# Reading a minibinder's interface with an EthD family reductase

The target is an EthD family reductase from Actinomycetota.

Target sequence: MAKGVFLAFSNAANDQVHEEYNEWYDNVHMKEVLALPGVISARRFKLANAQIMPGDDAGGRNYLALYEVEVENWEDLARVQQQGFADGNITINTDLLQLDPMVQTMVFEEITAETRG

Starting binder: MSEKDRRLARRVGEELAEFFGPIMAKQFEEAVKSMLENGDFGDLTPDQKDLVRKLAKKILAED

Backbone model:
Amino acid sequence: MAKGVFLAFSNAANDQVHEEYNEWYDNVHMKEVLALPGVISARRFKLANAQIMPGDDAGGRNYLALYEVEVENWEDLARVQQQGFADGNITINTDLLQLDPMVQTMVFEEITAETRG
Amino acid sequence: MSEKDRRLARRVGEELAEFFGPIMAKQFEEAVKSMLENGDFGDLTPDQKDLVRKLAKKILAED
């Protein structure tokens, strides 16, 4: 078993729909991803109003979904995610989700874990 | 099917592959071809049809 995180960076389709985008993401999309094999938990974040490098903007993607995952191999996770999108089991609401720039995803394997104290 | 039509279908698939992976990309390439030949996207869900339409519109506007 390997542990890691699946990250999805995205934005609301336009300035008028942030609230609806976040409601859909929290109540529909995130739960669809959580239902995939190997996905353990989910947390969502908004880009903070100050960055270490002033003006950093996350490539125009204001929101991060972080999913903790445990898998036997990373190819299986990639396959179930790709299939979930293809089957329509993970929905993409094109009125709420920005398509340009498109969502960006990345998977990282955990190599070190430490807790303060 | 014209070369223009095949290029559109491939471009939709390429955009999707970058973000959602090759399975959805292939599915959508075939759906675009089906729409252009037969007037029917096939088995796509309503939100998937919307995504294909928006990507195709974007690509055609770039020409």

All structures and binding effects described here come from computation, with none measured.

## The binder's helices against the target's Phe85 and loops

Q: True or false: tryptophan in place of the binder's Met24, with tyrosine in place of Asp50, would boost predicted affinity.

A: False; predicted affinity drops sharply. Met24, on helix 2, rests against the target's Phe85, Ala86 and Ile92, while Asp50, on helix 3, only grazes its Thr94. The variant has no reliable pose, perhaps because rigid rings crowd the interface. The parent sequence, meaning the best design so far, changes only when a round improves on it.

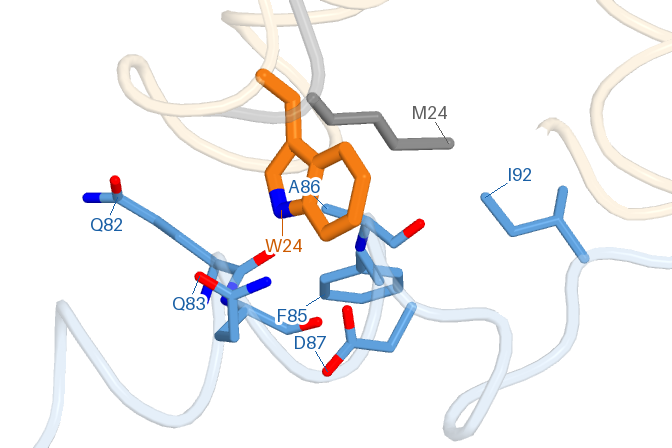
Tryptophan in place of Met24, laid onto the parent's pose near the target's Phe85, Ala86 and Ile92, with the old side chain gray, the new orange and target residues blue. Each close-up shows one of several predicted models, with close polar atoms joined by dashes; some don't hold up in repeat predictions, and the text doesn't count them.

Q: What happens to predicted affinity with isoleucine in place of both Phe19 and Phe20 in the binder?

A: It falls. Both helix 1 rings lie against the target's Met102 and Val103, and Phe20 also reaches its Phe85 and Ile92. No dependable pose remains. Isoleucine is still hydrophobic, so reach or shape may be what is missing.

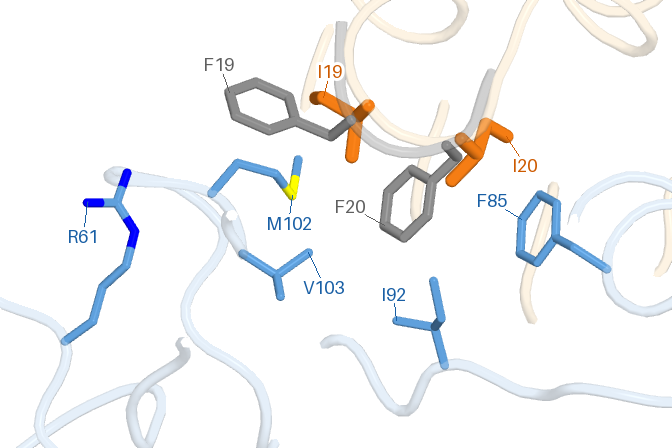
Isoleucine in place of Phe19 and Phe20, with the target's Phe85, Ile92, Met102 and Val103.

Q: Would skipping methionine in place of the binder's Phe19, with tryptophan in place of Leu51, mean missing a better binder?

A: No; predicted binding declines. Leu51, on helix 3, nestles against the target's Thr94 and Leu99. The model cannot place this variant with confidence, and either the lost ring at 19 or the added bulk at 51 could be responsible.

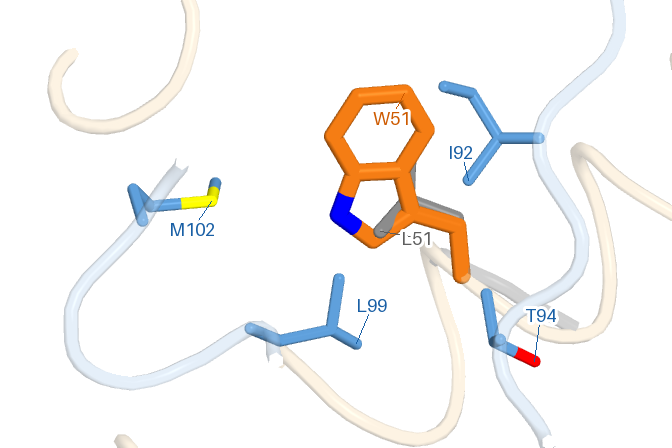
Tryptophan in place of Leu51, with the target's Thr94, Leu99 and Met102.

Q: Is serine in place of the binder's Phe20, with glutamate in place of Lys54, a predicted gain in affinity?

A: No, predicted affinity is about unchanged, and the parent stays. Ser20 keeps only the target's Phe85. On helix 3, Glu54 still touches the target's Thr94 but gives up lysine's hydrogen bonds there, its contact with Leu99 and its salt bridge to Asp95. The binder's Gln27 also loses a hydrogen bond. Compensation may explain the tie: the binder's Phe19 picks up the target's Phe85 and Ile92, and its Leu55 reaches the target's Leu99.

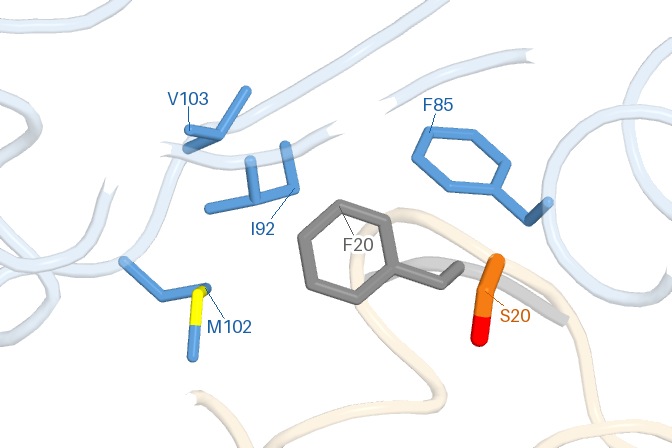
Serine in place of Phe20, with the target's Phe85, Ile92, Met102 and Val103.

Q: Tighter or looser predicted binding with methionine in place of the binder's Gly21 and glutamate in place of Leu55?

A: Much looser in the model, with no trustworthy pose. Gly21, in a loop, only brushes the target's Gln82, as Leu55 on helix 3 does its Met102. Such light contacts explain little. The loop may need glycine's flexibility, or an acid may sit poorly near the target's Asp100.

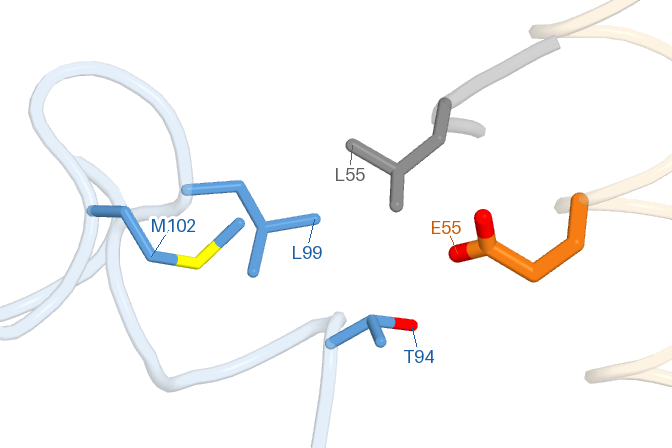
Glutamate in place of Leu55, laid onto the parent's pose near the target's Thr94, Leu99 and Met102.

## Helix 3 and the target backbone

Q: How does predicted affinity change with glycine in place of the binder's Leu51 and asparagine in place of Lys54?

A: It falls steeply, and the pose becomes uncertain. Both original side chains cover the target's Thr94 and Leu99. Since round 4 tolerates losing Lys54, suspicion leans toward glycine, which removes packing and tends to destabilize helices, though neither swap is tested alone.

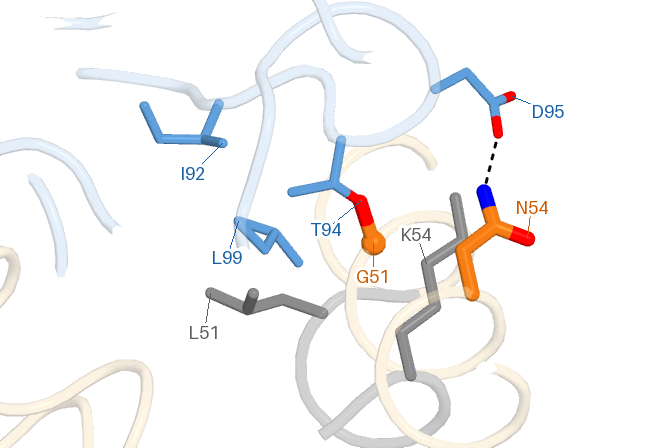
Glycine in place of Leu51 and asparagine in place of Lys54, with the target's Thr94, Asp95 and Leu99.

Q: True or false: phenylalanine in place of the binder's Leu51, with tyrosine in place of Lys54, would raise predicted affinity.

A: False; predicted affinity goes down, and no convincing pose emerges. Two rings a helical turn apart may fit the target's Thr94 and Leu99 less well than slimmer chains do.

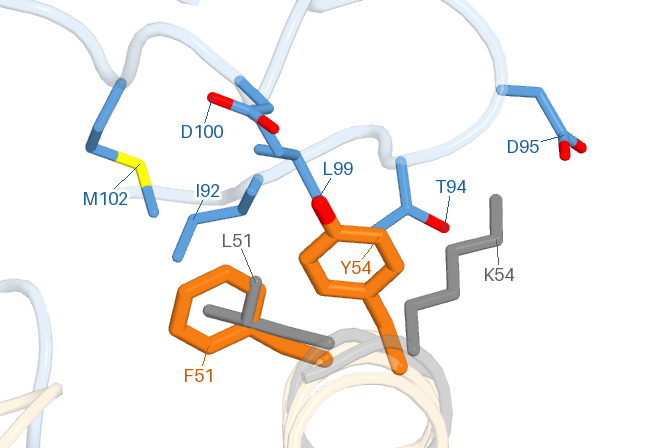
Phenylalanine in place of Leu51 and tyrosine in place of Lys54, with the target's Thr94, Asp95 and Leu99.

Q: What happens to predicted affinity with alanine in place of the binder's Gln48 and phenylalanine in place of Lys58?

A: It plunges, leaving no reliable pose. Both sit on helix 3. Gln48 hydrogen-bonds to the target's backbone at Phe85 and Ala86, which alanine's side chain cannot do, while Lys58 merely skims its Asp100. Losing those bonds is a plausible cause, but the new ring may contribute.

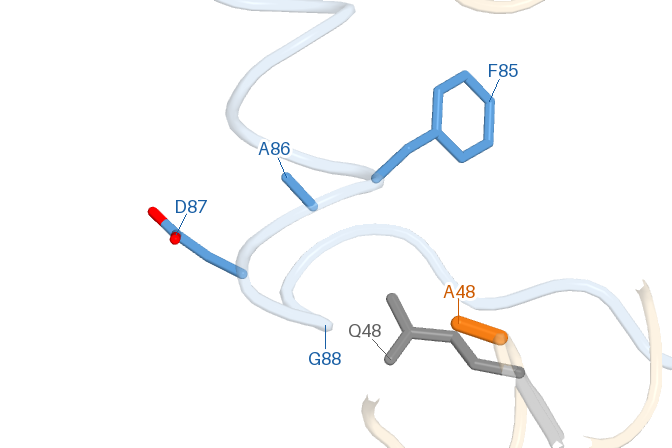
Alanine in place of Gln48, with the target's Phe85, Ala86, Asp87 and Gly88.

## Helix 2 and the target's Gln82 and Ala86

Q: Would passing over arginine in place of the binder's Gln27 mean missing a better binder?

A: Yes; it is predicted to bind better and joins the parent sequence. Gln27, on helix 2, touches the target's Ala86 and hydrogen-bonds to its backbone, whereas arginine hardly reaches it. The benefit may be indirect. The binder's Leu16 gains the target's Met102, and its Phe19 gains Phe85 and Ile92. Meanwhile the binder's Phe20 leaves the target's Met102 and Val103, and its Pro22 leaves Gln82.

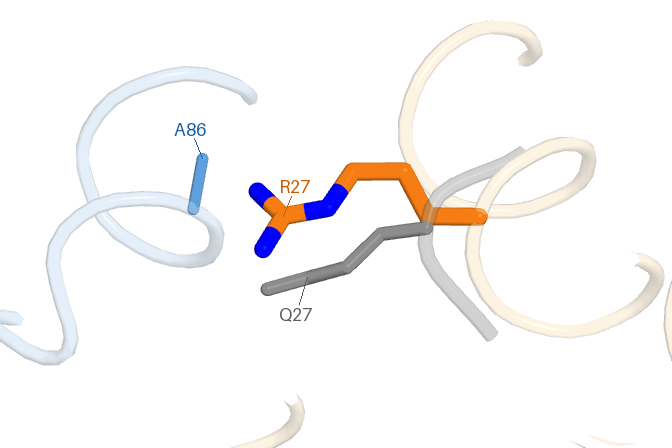
Arginine in place of Gln27, with the target's Ala86.

Q: Is glutamate in place of the binder's Ile23 a predicted gain in affinity?

A: No, it greatly reduces predicted affinity. Ile23, on helix 2, leans on the target's Gln82 and bonds to it through its own backbone. Glutamate holds no lasting contact. Although the binder's Leu55 gains the target's Met102, its Met24 loses Phe85 and its Asp47 loses Thr91 and Ile92. A charge here seems to unseat neighboring parts of the interface.

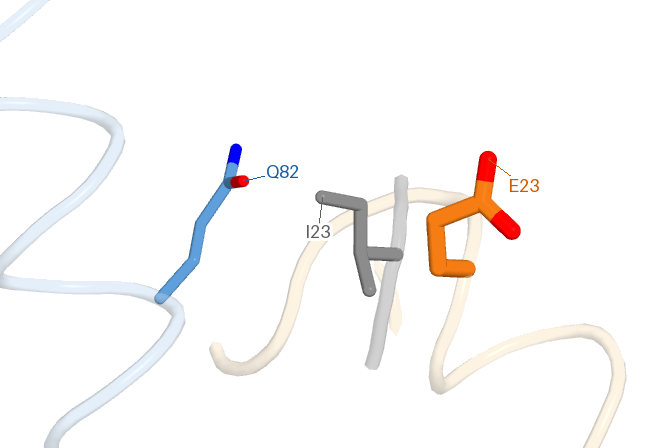
Glutamate in place of Ile23, with the target's Gln82.

## The hydrophobic center

Q: Tighter or looser predicted binding with serine in place of the binder's Asp50 and tryptophan in place of Leu51?

A: Far looser, by prediction, with no settled pose. In this parent, Asp50 touches and hydrogen-bonds to the target's Thr94, though it lies near the like-charged Asp95. Any relief from removing that charge is apparently outweighed. Tryptophan at 51 has now appeared in two losing pairs, suggesting it is too bulky.

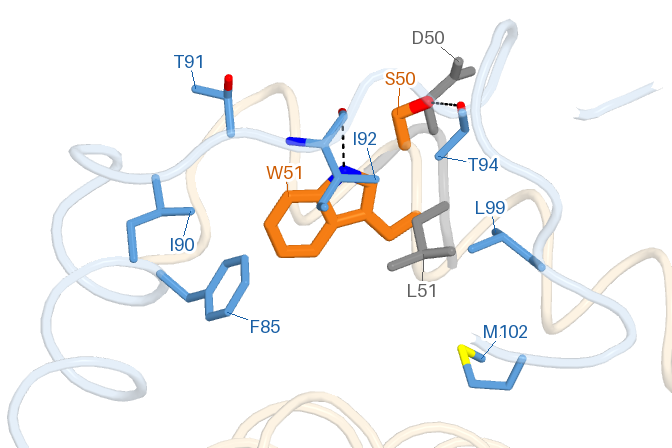
Serine in place of Asp50 and tryptophan in place of Leu51, with the target's Ile92, Thr94 and Leu99.

Q: Describe the change in predicted affinity with valine in place of the binder's Phe19.

A: Predicted affinity falls. The ring spans the target's Phe85, Ile92, Met102, Val103 and Thr105, and valine retains only Phe85 and Met102. The binder's Leu16, Phe20 and Ile23 also lose contacts. This lone swap shows that position 19 matters, probably because a broad ring bridges the patch.

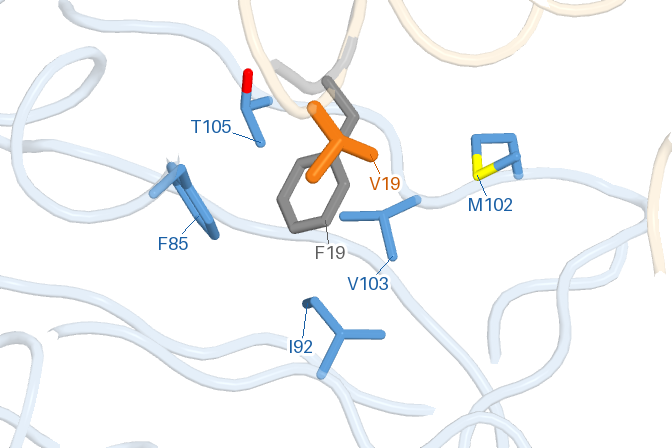
Valine in place of Phe19, with the target's Phe85, Ile92, Met102, Val103 and Thr105.

Q: True or false: isoleucine in place of the binder's Glu15, with alanine in place of Leu51, would boost predicted affinity.

A: False; predicted affinity goes down a long way, and the pose is unresolved. Glu15, on helix 1, scarcely meets the target's Met102. Alanine is the likelier culprit, since it would leave the target's Thr94 and Leu99 less covered.

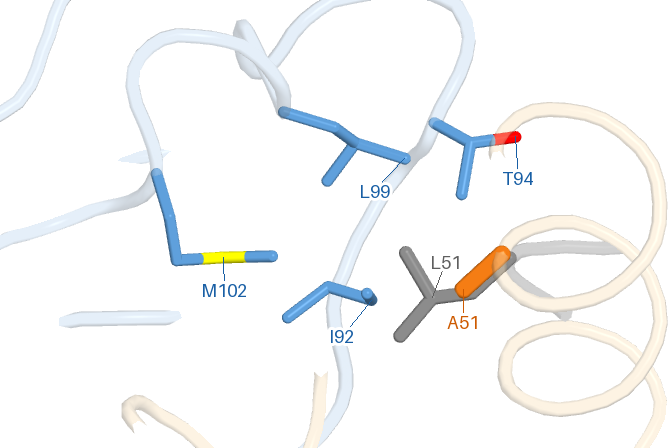
Alanine in place of Leu51, with the target's Ile92, Thr94, Leu99 and Met102.

Q: What happens to predicted affinity with proline in place of the binder's Glu18 and glutamate in place of Phe19?

A: It falls heavily, with no credible pose. Glu18 only grazes the target's Thr105, but proline could distort helix 1. Glutamate at 19 would push a charge into a largely hydrophobic patch. Either might suffice.

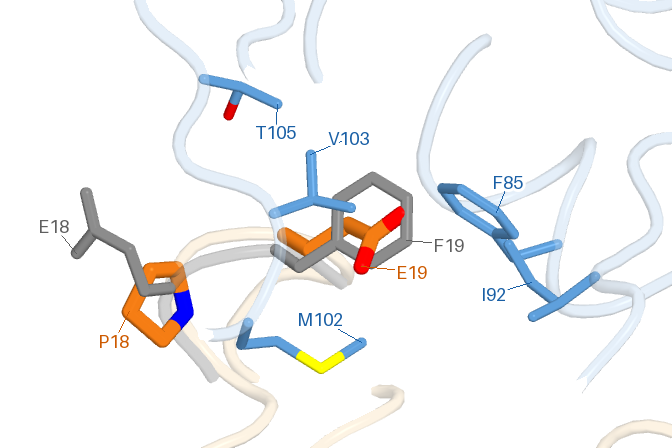
Proline in place of Glu18 and glutamate in place of Phe19, with the target's Phe85, Met102, Val103 and Thr105.

## The target's Leu99 loop and the interface rim

Q: Would leaving out proline in place of the binder's Thr45, with lysine in place of Leu55, mean missing a better binder?

A: Yes; predicted binding improves, and both swaps enter the parent sequence. Thr45, in a loop, brushes the target's Gly88, while proline makes no lasting contact. Leu55 has no stable partner in this parent, but lysine hydrogen-bonds to the backbone of the target's Leu99. That bond may help, as may a stiffer loop.

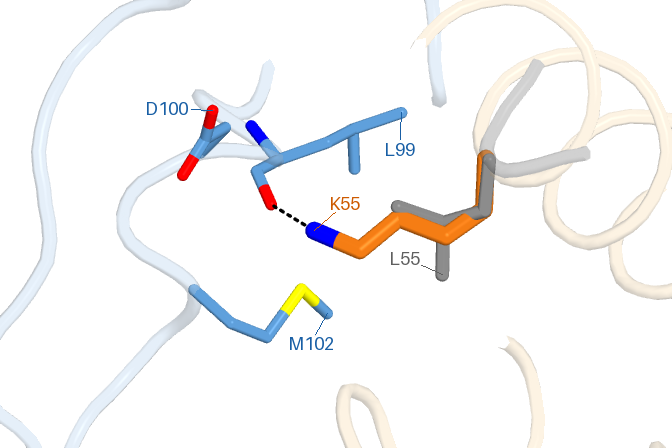
Lysine in place of Leu55, with the target's Leu99, Asp100 and Met102.

Q: Is leucine in place of the binder's Phe19, with tyrosine in place of Lys55, a predicted gain in affinity?

A: No, predicted affinity decreases. Leucine misses the target's Ile92 and Thr105. Tyrosine keeps the backbone bond to the target's Leu99 and adds packing there and on Met102. Elsewhere the binder's Leu51 gains the target's Thr94, but its Leu16 loses Met102 and its Lys58 loses a salt bridge to Asp100. As with valine, a smaller residue at 19 may be costly.

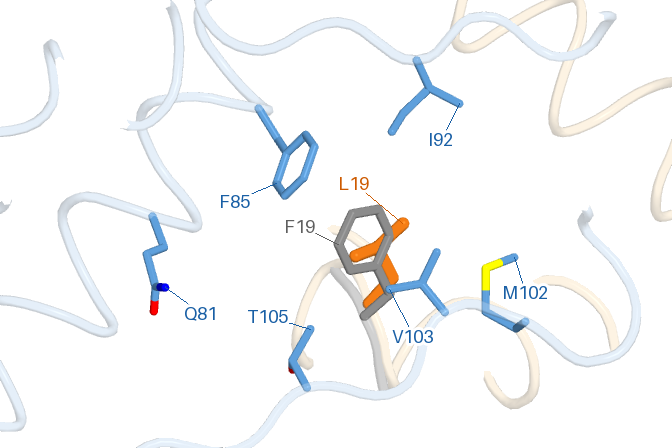
Leucine in place of Phe19, with the target's Phe85, Ile92, Met102, Val103 and Thr105.

Q: Tighter or looser predicted binding with isoleucine in place of the binder's Lys58 and arginine in place of Glu62?

A: Tighter in the model, and both helix 3 swaps carry forward. Isoleucine gives up lysine's salt bridge to the target's Asp100 but lies against both Asp100 and Leu99. Arginine takes over the bridge, replacing a glutamate that faced a like charge, so the two plausibly cooperate. The binder's Glu18 also gains a hydrogen bond to the target's Thr105 backbone, though its Glu15 now sits near the target's acidic Asp100.

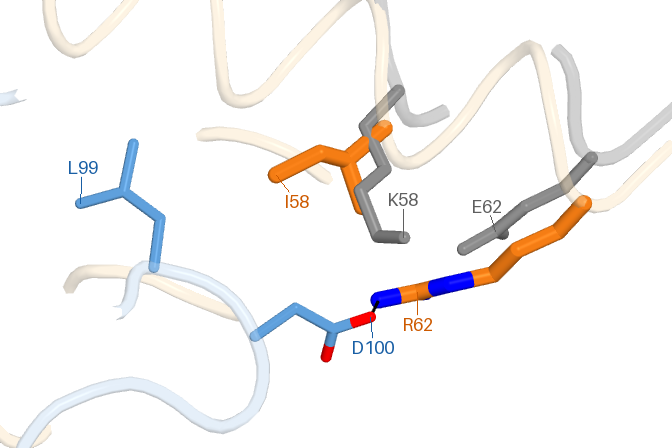
Isoleucine in place of Lys58 and arginine in place of Glu62, with the target's Leu99 and Asp100.

Q: Describe the change in predicted affinity with leucine in place of the binder's Lys26.

A: Predicted affinity holds about steady, and the parent keeps lysine. Neither side chain at this helix 2 position stays in touch with the target, which probably explains the indifference.

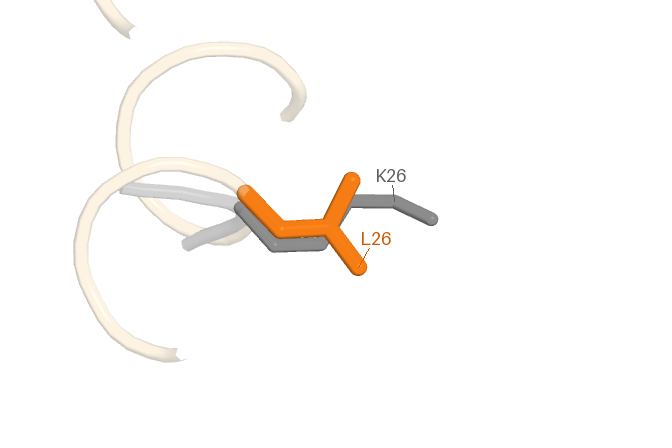
Leucine in place of Lys26, with no target residue close enough to draw.

Q: True or false: valine in place of the binder's Met24, with asparagine in place of Lys55, would boost predicted affinity.

A: False; predicted affinity goes down. Valine keeps the target's Phe85 but trades Ala86 for Gln82. Asparagine, shorter than lysine, loses the backbone bond to the target's Leu99. The binder's Phe20 regains the target's Met102, and its Glu15 moves away from Asp100, apparently without making up the loss.

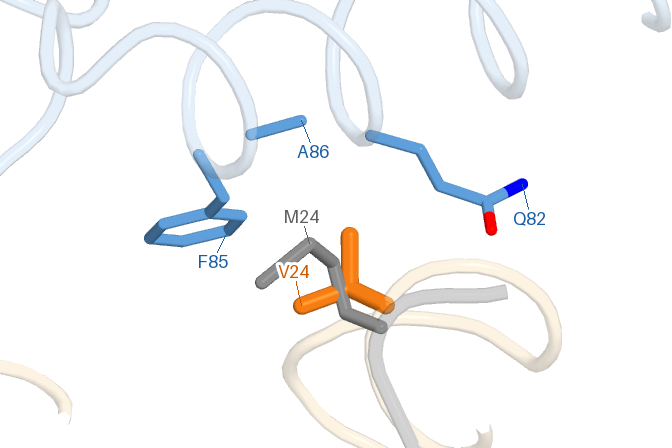
Valine in place of Met24, with the target's Gln82, Phe85 and Ala86.

## What the target wants from a binder

The best design comes from round 17 and carries Arg27, Pro45, Lys55, Ile58 and Arg62. It is predicted to bind far better than the start, with a confidently modelled interface.

Final binder: MSEKDRRLARRVGEELAEFFGPIMAKRFEEAVKSMLENGDFGDLPPDQKDLVRKKAKIILARD

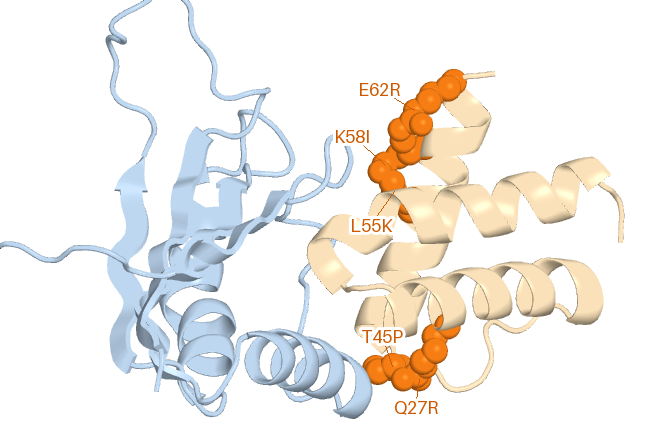
The whole final complex, with the target pale blue, the binder pale orange and side chains that differ from the start as orange spheres.

The predictions favor a hydrophobic center. The binder's Phe19 spans the target's Phe85, Met102, Val103 and Thr105, and every variant replacing it fares worse. The binder's Leu16, Phe20 and Met24 extend that surface, although position 20 tolerates serine in one pair. Isoleucine suits binder position 23, beside the target's Gln82. A medium-sized leucine seems best at 51, against the target's Thr94 and Leu99, though it is only ever changed in pairs.

Around that center, the predictions favor polar side chains that reach the target's backbone: the binder's Asp47 to Ile92, Gln48 to Phe85, the apparently replaceable Lys54 to Thr94, and Lys55 to Leu99. The target's Leu99 and Asp100 suit a hydrophobic residue at binder position 58 paired with a positive one at 62. Arginine is favored at 27 despite making little contact.

The predictions argue against shrinking the binder's Phe19 and against an acid at 23. With less certainty, they also disfavor a charge at 19, very small or aromatic residues at 51, proline within helix 1, and the loss of Gln48's backbone bonding.